# Mutating a nanobody against an Erysipelothrix YhbY family protein

The target is a YhbY family RNA-binding protein from Erysipelothrix.

Target sequence: MLSNADKKKLRSIAHEEKAIVQIGKNGITDTVLESFENALLAHNLVKINLLKSAPVTTDDVAQVLVDQFSVDVISNVGRVLIVYRYNKEGRIII

Starting nanobody (numbered sequentially along the chain): QVQLVESGGGSVQAGGSLRLSCAASGYTSRILAMAWFRQAPGKGDERVAVIFIKRGNTNYADSVKGRFTISQDNAKNTVYLQMNSLKPEDTALYYCASLSVGRGSENNLNWGQGTQVTVSS

In silico complex, binder last:
């Protein structure tokens, strides 16, 4: 489990990261989950952006991702969710 | 597609308990979460509890925290709502929903028909 200090550090790093997954009107699909997993394996720190048309909330998505992929939620503000998972081959190790 | 069937509703006196069940059938391997909602007469829908299937994490509405418990039996594809210390304001039609992985334009959500809970003072 990440400390509050670790989360603060990761939020700072996430500002510069480009690993973004979009969720739109179709909600959580196989394609979304596949894109997310690929991004998480490649970058281990991932931003998720929910478009206004998304039929799910950021809270719903966050809990699904924690449940399905064992991620830590770093930020959940507005329509943007940031998650992290330790990966020894990942780009961000803390 | 997922089909959801609720049971366990009924009438109880305030302070009593009830246990609701929601059995899921059909394409259940795509279910990500199960939830209980309620609709009281003249009011909108309220999500009272949710459980995320793989790890069992739960969340509750403030109005029911400490009194209601959602749980699951994955072998039976069933979730339960244990309702304790029931109050007259808990009177509502209780129905379950599943959040599933969608396909293209298919909805993520499936709904049951509901089971009535009536709490008398």
């Amino acid at each position: 489990m990440l400390s509050n200090a670790d989360k603060k550090k990761l939020r700072s790093i996430a500002h510069e990261e480009k690993a973004i997954v979009q969720i739109g009107k179709n909600g959580i699909t196989d394609t979304v989950l596949e894109s997310f997993e690929n991004a998480l394996l490649a970058h281990n720190l991932v931003k998720i952006n929910l478009l206004k048309s998304a039929p799910v909330t950021t809270d719903d998505v966050a809990q699904v991702l924690v449940d399905q992929f064992s991620v830590d939620v770093i930020s959940n503000v507005g329509r943007v969710l940031i998650v992290y998972r330790y990966n020894k081959e990942g780009r961000i190790i803390i | 597609q997922v089909q959801l069937v609720e049971s366990g509703g009924g009438s109880v006196q305030a302070g009593g308990s009830l246990r609701l069940s929601c059995a899921a059938s059909g394409y259940t391997s795509r279910i990500l979460a199960m939830a209980w909602f309620r609709q009281a007469p003249g009011k909108g829908d309220e999500r009272v509890a949710v459980i995320f299937i793989k790890r069992g994490n739960t969340n509750y509405a403030d109005s029911v925290k400490g009194r209601f418990t959602i749980s699951q039996d994955n072998a039976k594809n069933t979730v339960y709502l244990q309702m304790n210390s029931l109050k007259p304001e808990d009177t509502a039609l209780y129905y379950c929903a599943s959040l599933s992985v969608g396909r293209g334009s298919e909805n993520n959500l499936n709904w049951g028909q509901g089971t009535q809970v009536t709490v008398s003072s």

All structures and binding outcomes here are computed predictions, not measurements.

## Round 1: L32V and S105L

With L32V in CDR1 and S105L in CDR3, the nanobody is a much poorer predicted binder than the starting design, which remains the current lead. Leu32 originally rests against the target's Ile28, Val64 and Gln68, while Ser105 only grazes target Asn26. The shorter valine may fall short of that largely hydrophobic patch, but the variant has no reliable modelled pose to show this.

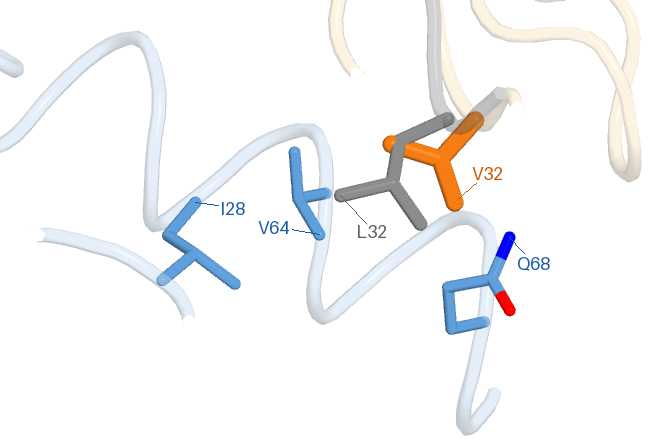
L32V overlaid on the earlier pose near target Ile28, Val64 and Gln68, with the old side chain gray, the new one orange and target residues blue. Only one of the repeated predictions is pictured each time, with dashes for its possible hydrogen bonds; a bond that most other predictions lack is treated as absent in the text.

## Round 2: R30H and R55L

The calculation strongly disfavors R30H in CDR1 with R55L in CDR2. In the current lead, Arg30 forms a salt bridge with target Asp30, and Arg55 hydrogen bonds to target Asp67 and Ser70. Histidine is shorter and mostly neutral, and leucine's side chain cannot hydrogen bond. The variant cannot be placed with confidence, and neither mutation can be blamed alone.

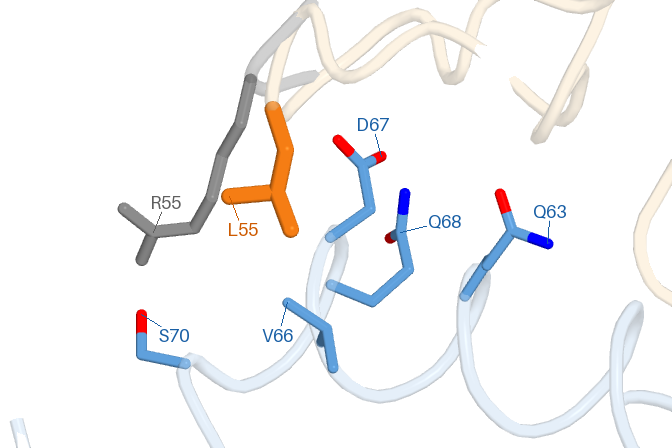
R55L overlaid on the earlier pose near target Gln63, Asp67 and Ser70.

## Round 3: F52W and V101P

F52W in CDR2 and V101P in CDR3 come out far behind in the prediction. Phe52 lies against the target's helical Gln63, Val64 and Asp67, and Val101 against its Thr29, Asp30 and Leu33. Tryptophan may crowd the first patch, or proline may constrain CDR3 at the second, though the resulting pose is too uncertain to tell.

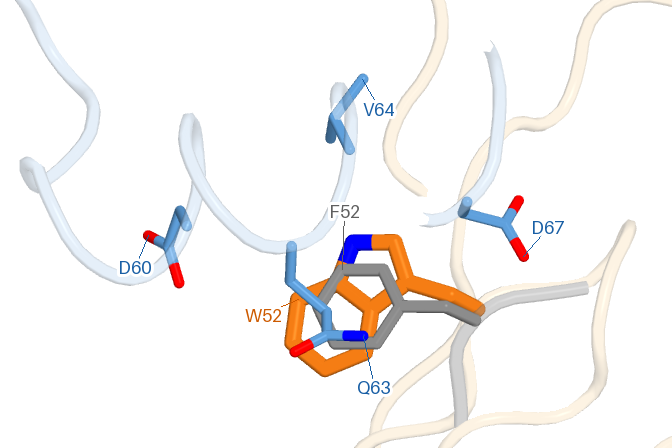
F52W with target Asp60, Gln63, Val64 and Asp67.

## Round 4: K54S and G104W

Combining K54S in CDR2 with G104W in CDR3 gives a poorer predicted binder. Lys54 hydrogen bonds to target Asp67 through its own backbone and also contacts Gln68, whereas Gly104 merely brushes target Asn26 and Thr29. Serine gives up reach and positive charge, and tryptophan adds bulk to a flexible loop. No dependable pose emerges to separate these effects.

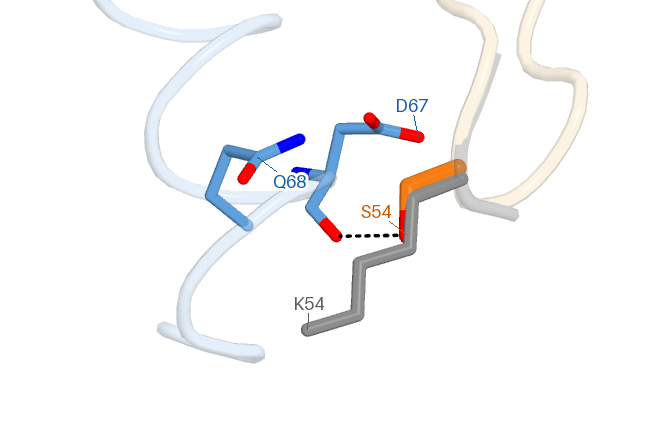
K54S with target Asp67 and Gln68.

## Round 5: I53V and N108L

The pair I53V in CDR2 and N108L in CDR3 is heavily disfavored by the calculation. Ile53 has little contact with target Asp67, but Asn108 hydrogen bonds to the backbone of target Ile28. Leucine would put a nonpolar group beside that polar backbone, a possible cost that the uncertain pose cannot confirm.

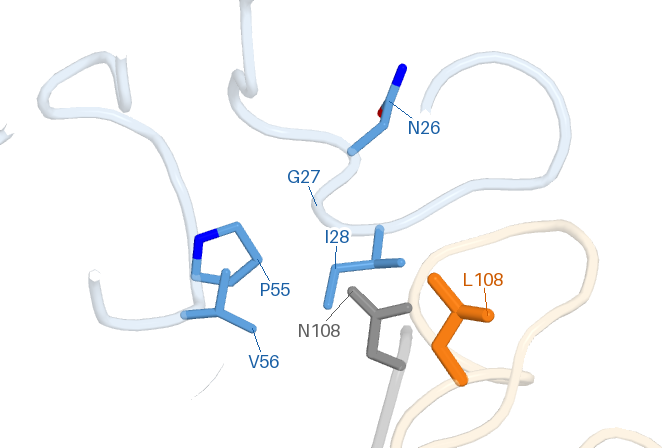
N108L overlaid on the earlier pose near target Asn26, Gly27 and Ile28.

## Round 6: I53K and R55D

Two CDR2 mutations, I53K and R55D, yield a much poorer predicted binder, with no trustworthy pose. Both positions border target Asp67, Ile53 only marginally and Arg55 through hydrogen bonds. The new aspartate could repel that acidic residue, while lysine introduces a charge where the loop had a hydrophobic side chain.

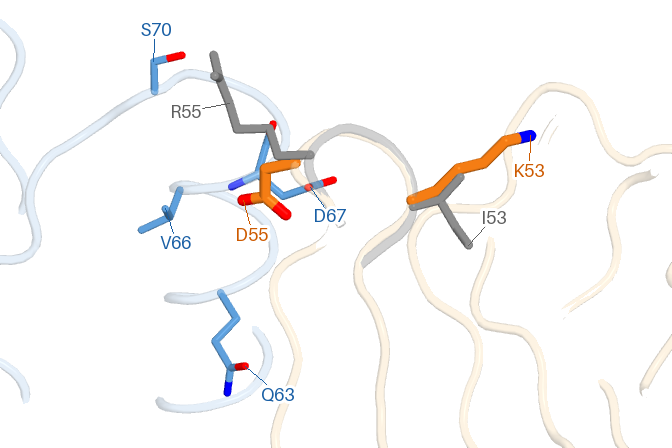
R55D and I53K overlaid on the earlier pose near target Gln63, Asp67 and Ser70.

## Round 7: F52Y and G102L

F52Y together with G102L in CDR3 comes out behind in the prediction. Tyrosine adds a hydroxyl to the ring that covers target Gln63 and Val64. Gly102 forms a backbone-to-backbone hydrogen bond with target Ile28, a close approach that may leave little room for leucine. Without a convincing pose, this remains an inference.

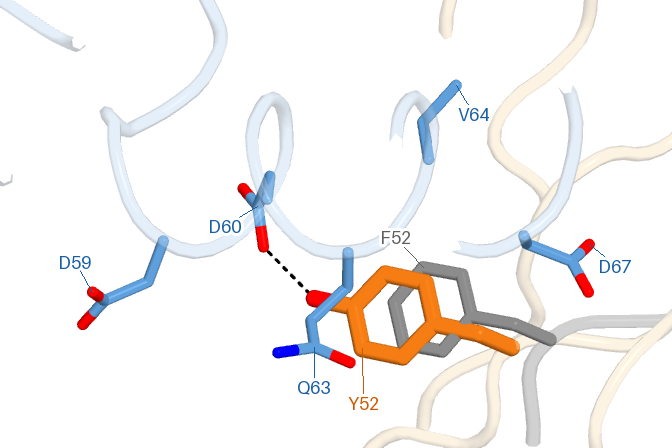
F52Y with target Asp60, Gln63, Val64 and Asp67.

## Round 8: R30Y and G56S

The calculation disfavors R30Y with G56S in CDR2. Tyrosine cannot reproduce the salt bridge from Arg30 to target Asp30, and serine restricts the backbone at Gly56, which only skims target Asp67. The new pose is unresolved. Both replacements of Arg30 accompany setbacks, suggesting that its charge matters, although neither is tested alone.

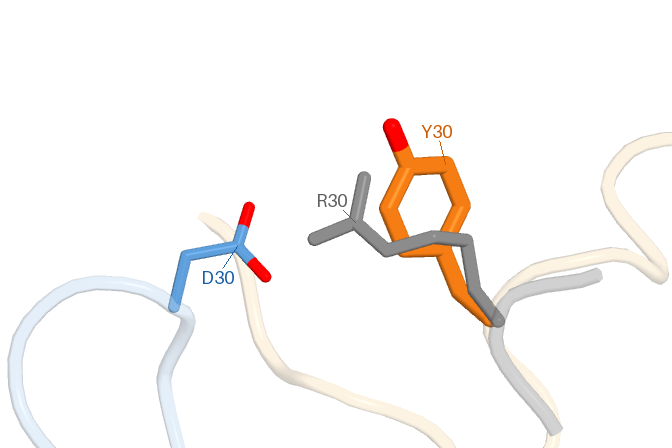
R30Y with target Asp30.

## Round 9: I53V, R55N and S105R

The triple mutant I53V, R55N and S105R is a poorer predicted binder, so the starting design is still the current lead. Asparagine is polar but lacks the length and charge that Arg55 presents to target Asp67 and Ser70. The other two positions have only marginal contacts, with target Asp67 and Asn26 respectively. The variant's placement is unreliable, leaving the cause open.

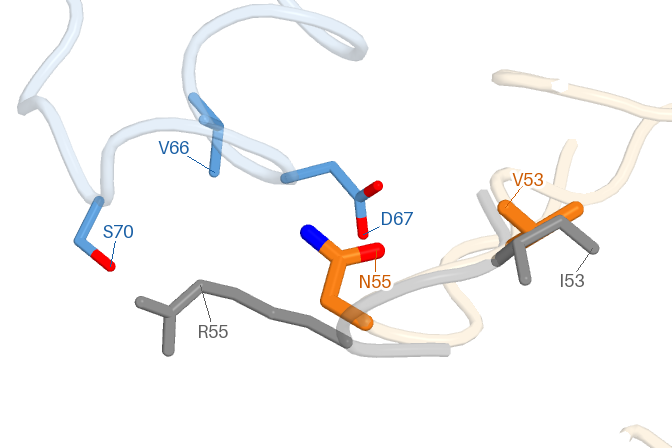
R55N and I53V with target Val66, Asp67 and Ser70.

## Round 10: V101L, S105N and N108S

Three CDR3 mutations, V101L, S105N and N108S, come out behind in the prediction. Leucine moves the branch point of the side chain facing target Thr29, Asp30 and Leu33, and serine shortens the one that reaches the backbone of target Ile28. Position 105 stays polar. The model finds no firm pose, so the new contacts are unknown.

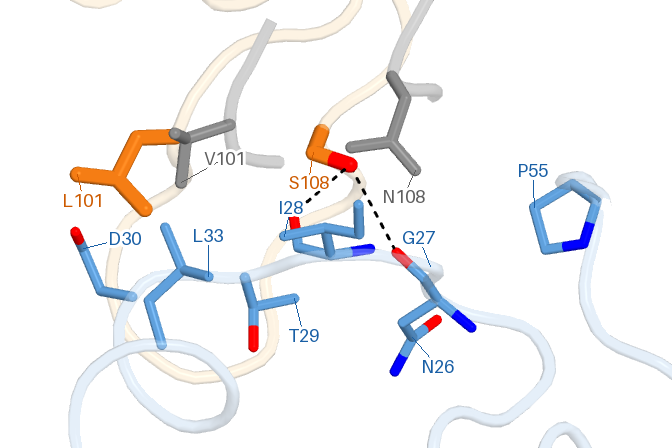
V101L and N108S with target Ile28, Thr29, Asp30 and Leu33.

## Round 11: F52E and K54P

F52E and K54P in CDR2 are strongly disfavored by the calculation. Glutamate replaces the ring over target Val64 with a negative charge near Asp60 and Asp67. Proline removes both the positive charge and the backbone NH of Lys54, which contacts target Asp67 and Gln68. Either could plausibly disrupt this acidic site, and no credible pose results.

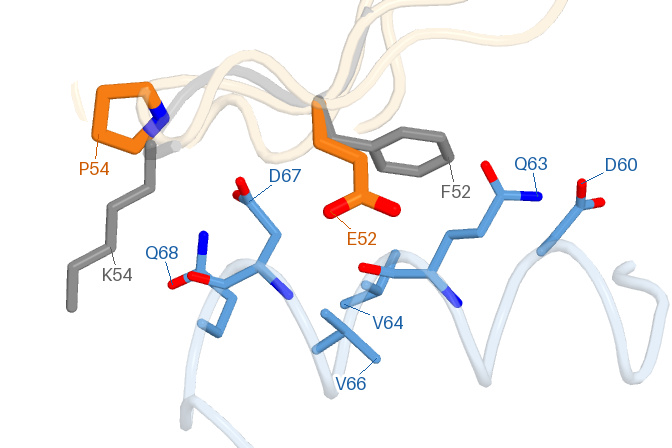
F52E and K54P overlaid on the earlier pose near target Asp60, Val64, Asp67 and Gln68.

## Round 12: R55G, L99I and V101I

R55G, with L99I and V101I in CDR3, gives a better predicted binder that becomes the current lead. Ile101 keeps valine's contacts with target Thr29, Asp30 and Leu33, offering one more carbon on the same beta-branched shape. Ile99 lightly touches target Val56 and Asp60, where leucine grazed Val56 and Val64. Gly55 gives up the arginine's hydrogen bonds, so these are evidently dispensable in this combination.

Elsewhere, Phe52 trades target Asp67 for Asp60, and Asn57 meets target Gln63. Leu32 loses target Gln68, and Lys54 loses its backbone bond to target Asp67. CDR2 appears to shift along the helix, but no single mutation can take the credit.

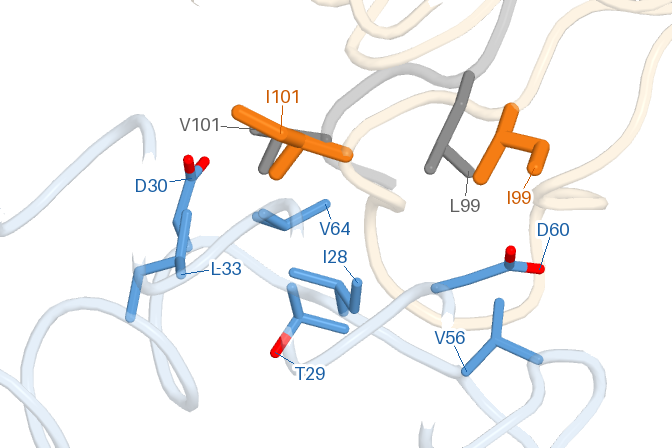
V101I and L99I with target Thr29, Asp30, Leu33, Val56 and Asp60.

## Round 13: K54S and L109I

Adding K54S and the CDR3 mutation L109I puts the design far behind the current lead in the prediction, without a well-defined pose. Lys54 lies against target Asp67, and Leu109 just reaches target Pro55. As in round 4, serine may forfeit useful packing and charge attraction, though a second mutation again clouds the reading.

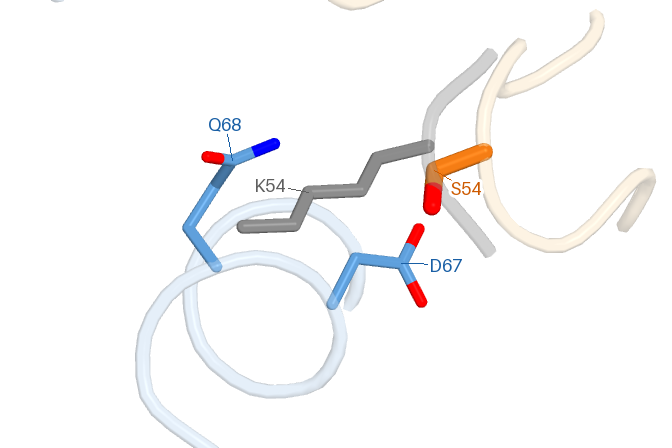
K54S with target Asp67 and Gln68.

## Round 14: F52Y and N57T

The calculation favors F52Y with N57T in CDR2, and both are carried forward. Tyr52 keeps the ring's contacts with target Asp60 and Gln63, loses Val64 and adds a hydrogen bond to Asp60, whose carboxylate is a natural partner for a hydroxyl. Thr57 rests on target Gln63 as asparagine did, and Ile99 settles more closely onto target Val56 and Asp60.

The setback with F52Y in round 7 may therefore reflect G102L or the different background.

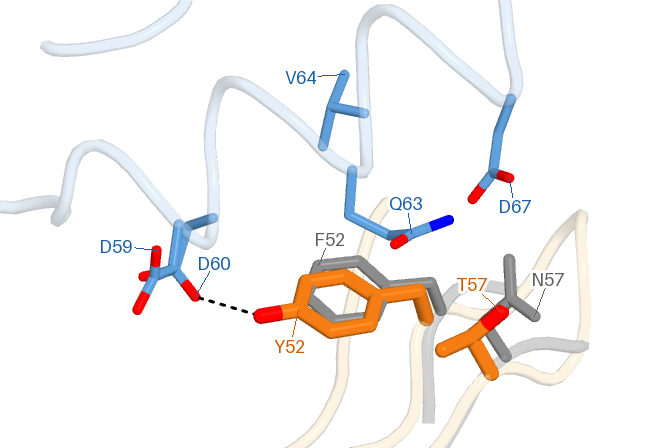
F52Y and N57T with target Asp60, Gln63 and Val64.

## Round 15: I101P and G102A

I101P with G102A makes a much poorer predicted binder than the current lead. Pro101 retains target Asp30 and Leu33 but loses Thr29. Gly102 has backbone hydrogen bonds to target Ile28 and Asp30, and Ala102 keeps only the first. Leu32 also loses target Ile28, although Lys54 gains a hydrogen bond to the backbone of target Asp67. The stiffer CDR3 seems to fit the target loop less well, consistent with rounds 3 and 7.

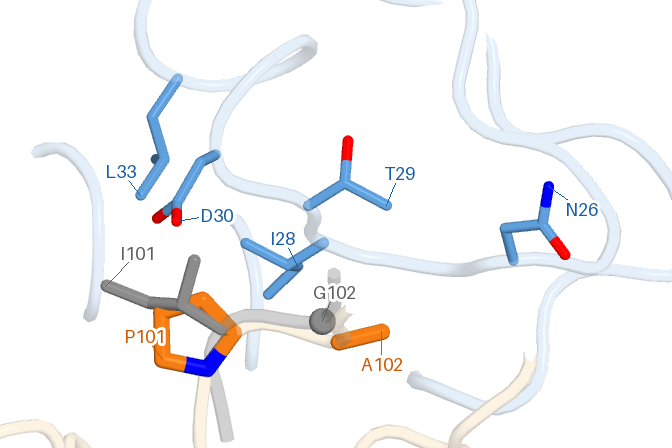
I101P and G102A with target Ile28, Thr29, Asp30 and Leu33.

## Round 16: E106G and N108G

The CDR3 mutations E106G and N108G come out ahead in the prediction and are kept. Position 106 only brushes target Asn26 before and after. Asn108, which in the current lead rests on target Gly27, gives way to a glycine that grazes Asn26. Between them, Asn107 gains contacts with target Asn26 and Pro55. Added flexibility may let it settle there, which the leucine and serine tried at 108 might not allow.

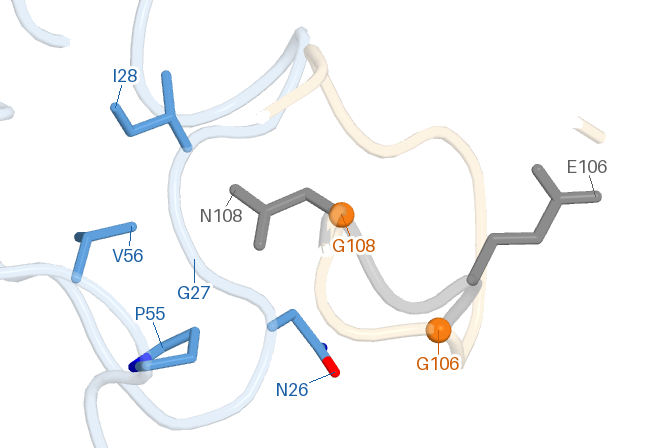
N108G and E106G with target Asn26, Gly27 and Pro55.

## What the predictions favor at this target

The round 16 design is the best overall, a far better predicted binder than the start, with a confidently modelled interface. It carries F52Y, R55G, N57T, L99I, V101I, E106G and N108G.

Final sequence: QVQLVESGGGSVQAGGSLRLSCAASGYTSRILAMAWFRQAPGKGDERVAVIYIKGGTTNYADSVKGRFTISQDNAKNTVYLQMNSLKPEDTALYYCASISIGRGSGNGLNWGQGTQVTVSS

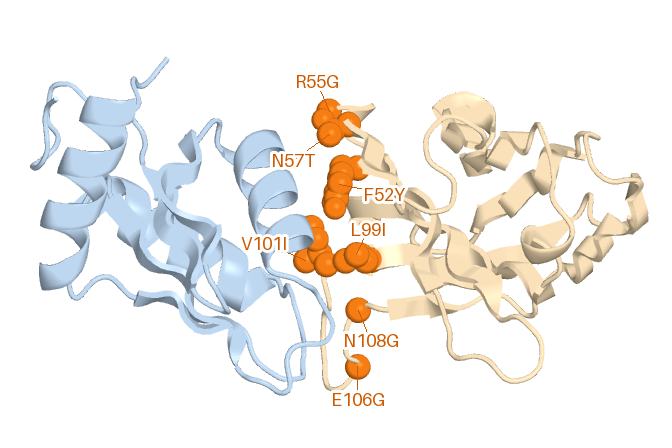
The final complex, with the target pale blue, the binder pale orange and side chains that differ from the start as orange spheres.

The predictions favor positive and hydrogen-bonding side chains opposite the target's aspartates. The nanobody's Arg30 pairs with Asp30, its framework Arg47 and aromatic Tyr52 engage Asp60, and its Lys54 lies against Asp67. Its small, polar Thr57 joins Tyr52 at target Gln63.

Medium-sized aliphatic residues supply much of the packing: Leu32 on target Ile28 and Val64, Ile99 on Val56 and Asp60, Ile101 on Thr29, Asp30 and Leu33, and Leu109 on Pro55. Glycine suits nanobody position 102, whose backbone bonds to target Ile28 and Asp30. Glycines at 55, 106 and 108 also feature in favored designs, the last two flanking Asn107 at target Asn26 and Pro55.

The calculations argue against acidic residues at nanobody positions 52 and 55, proline at 54 or 101, any side chain at 102, shortening Leu32, and removing the charge at 30 or 54. Because every round combines mutations, these preferences are inferred from combinations rather than established for single residues.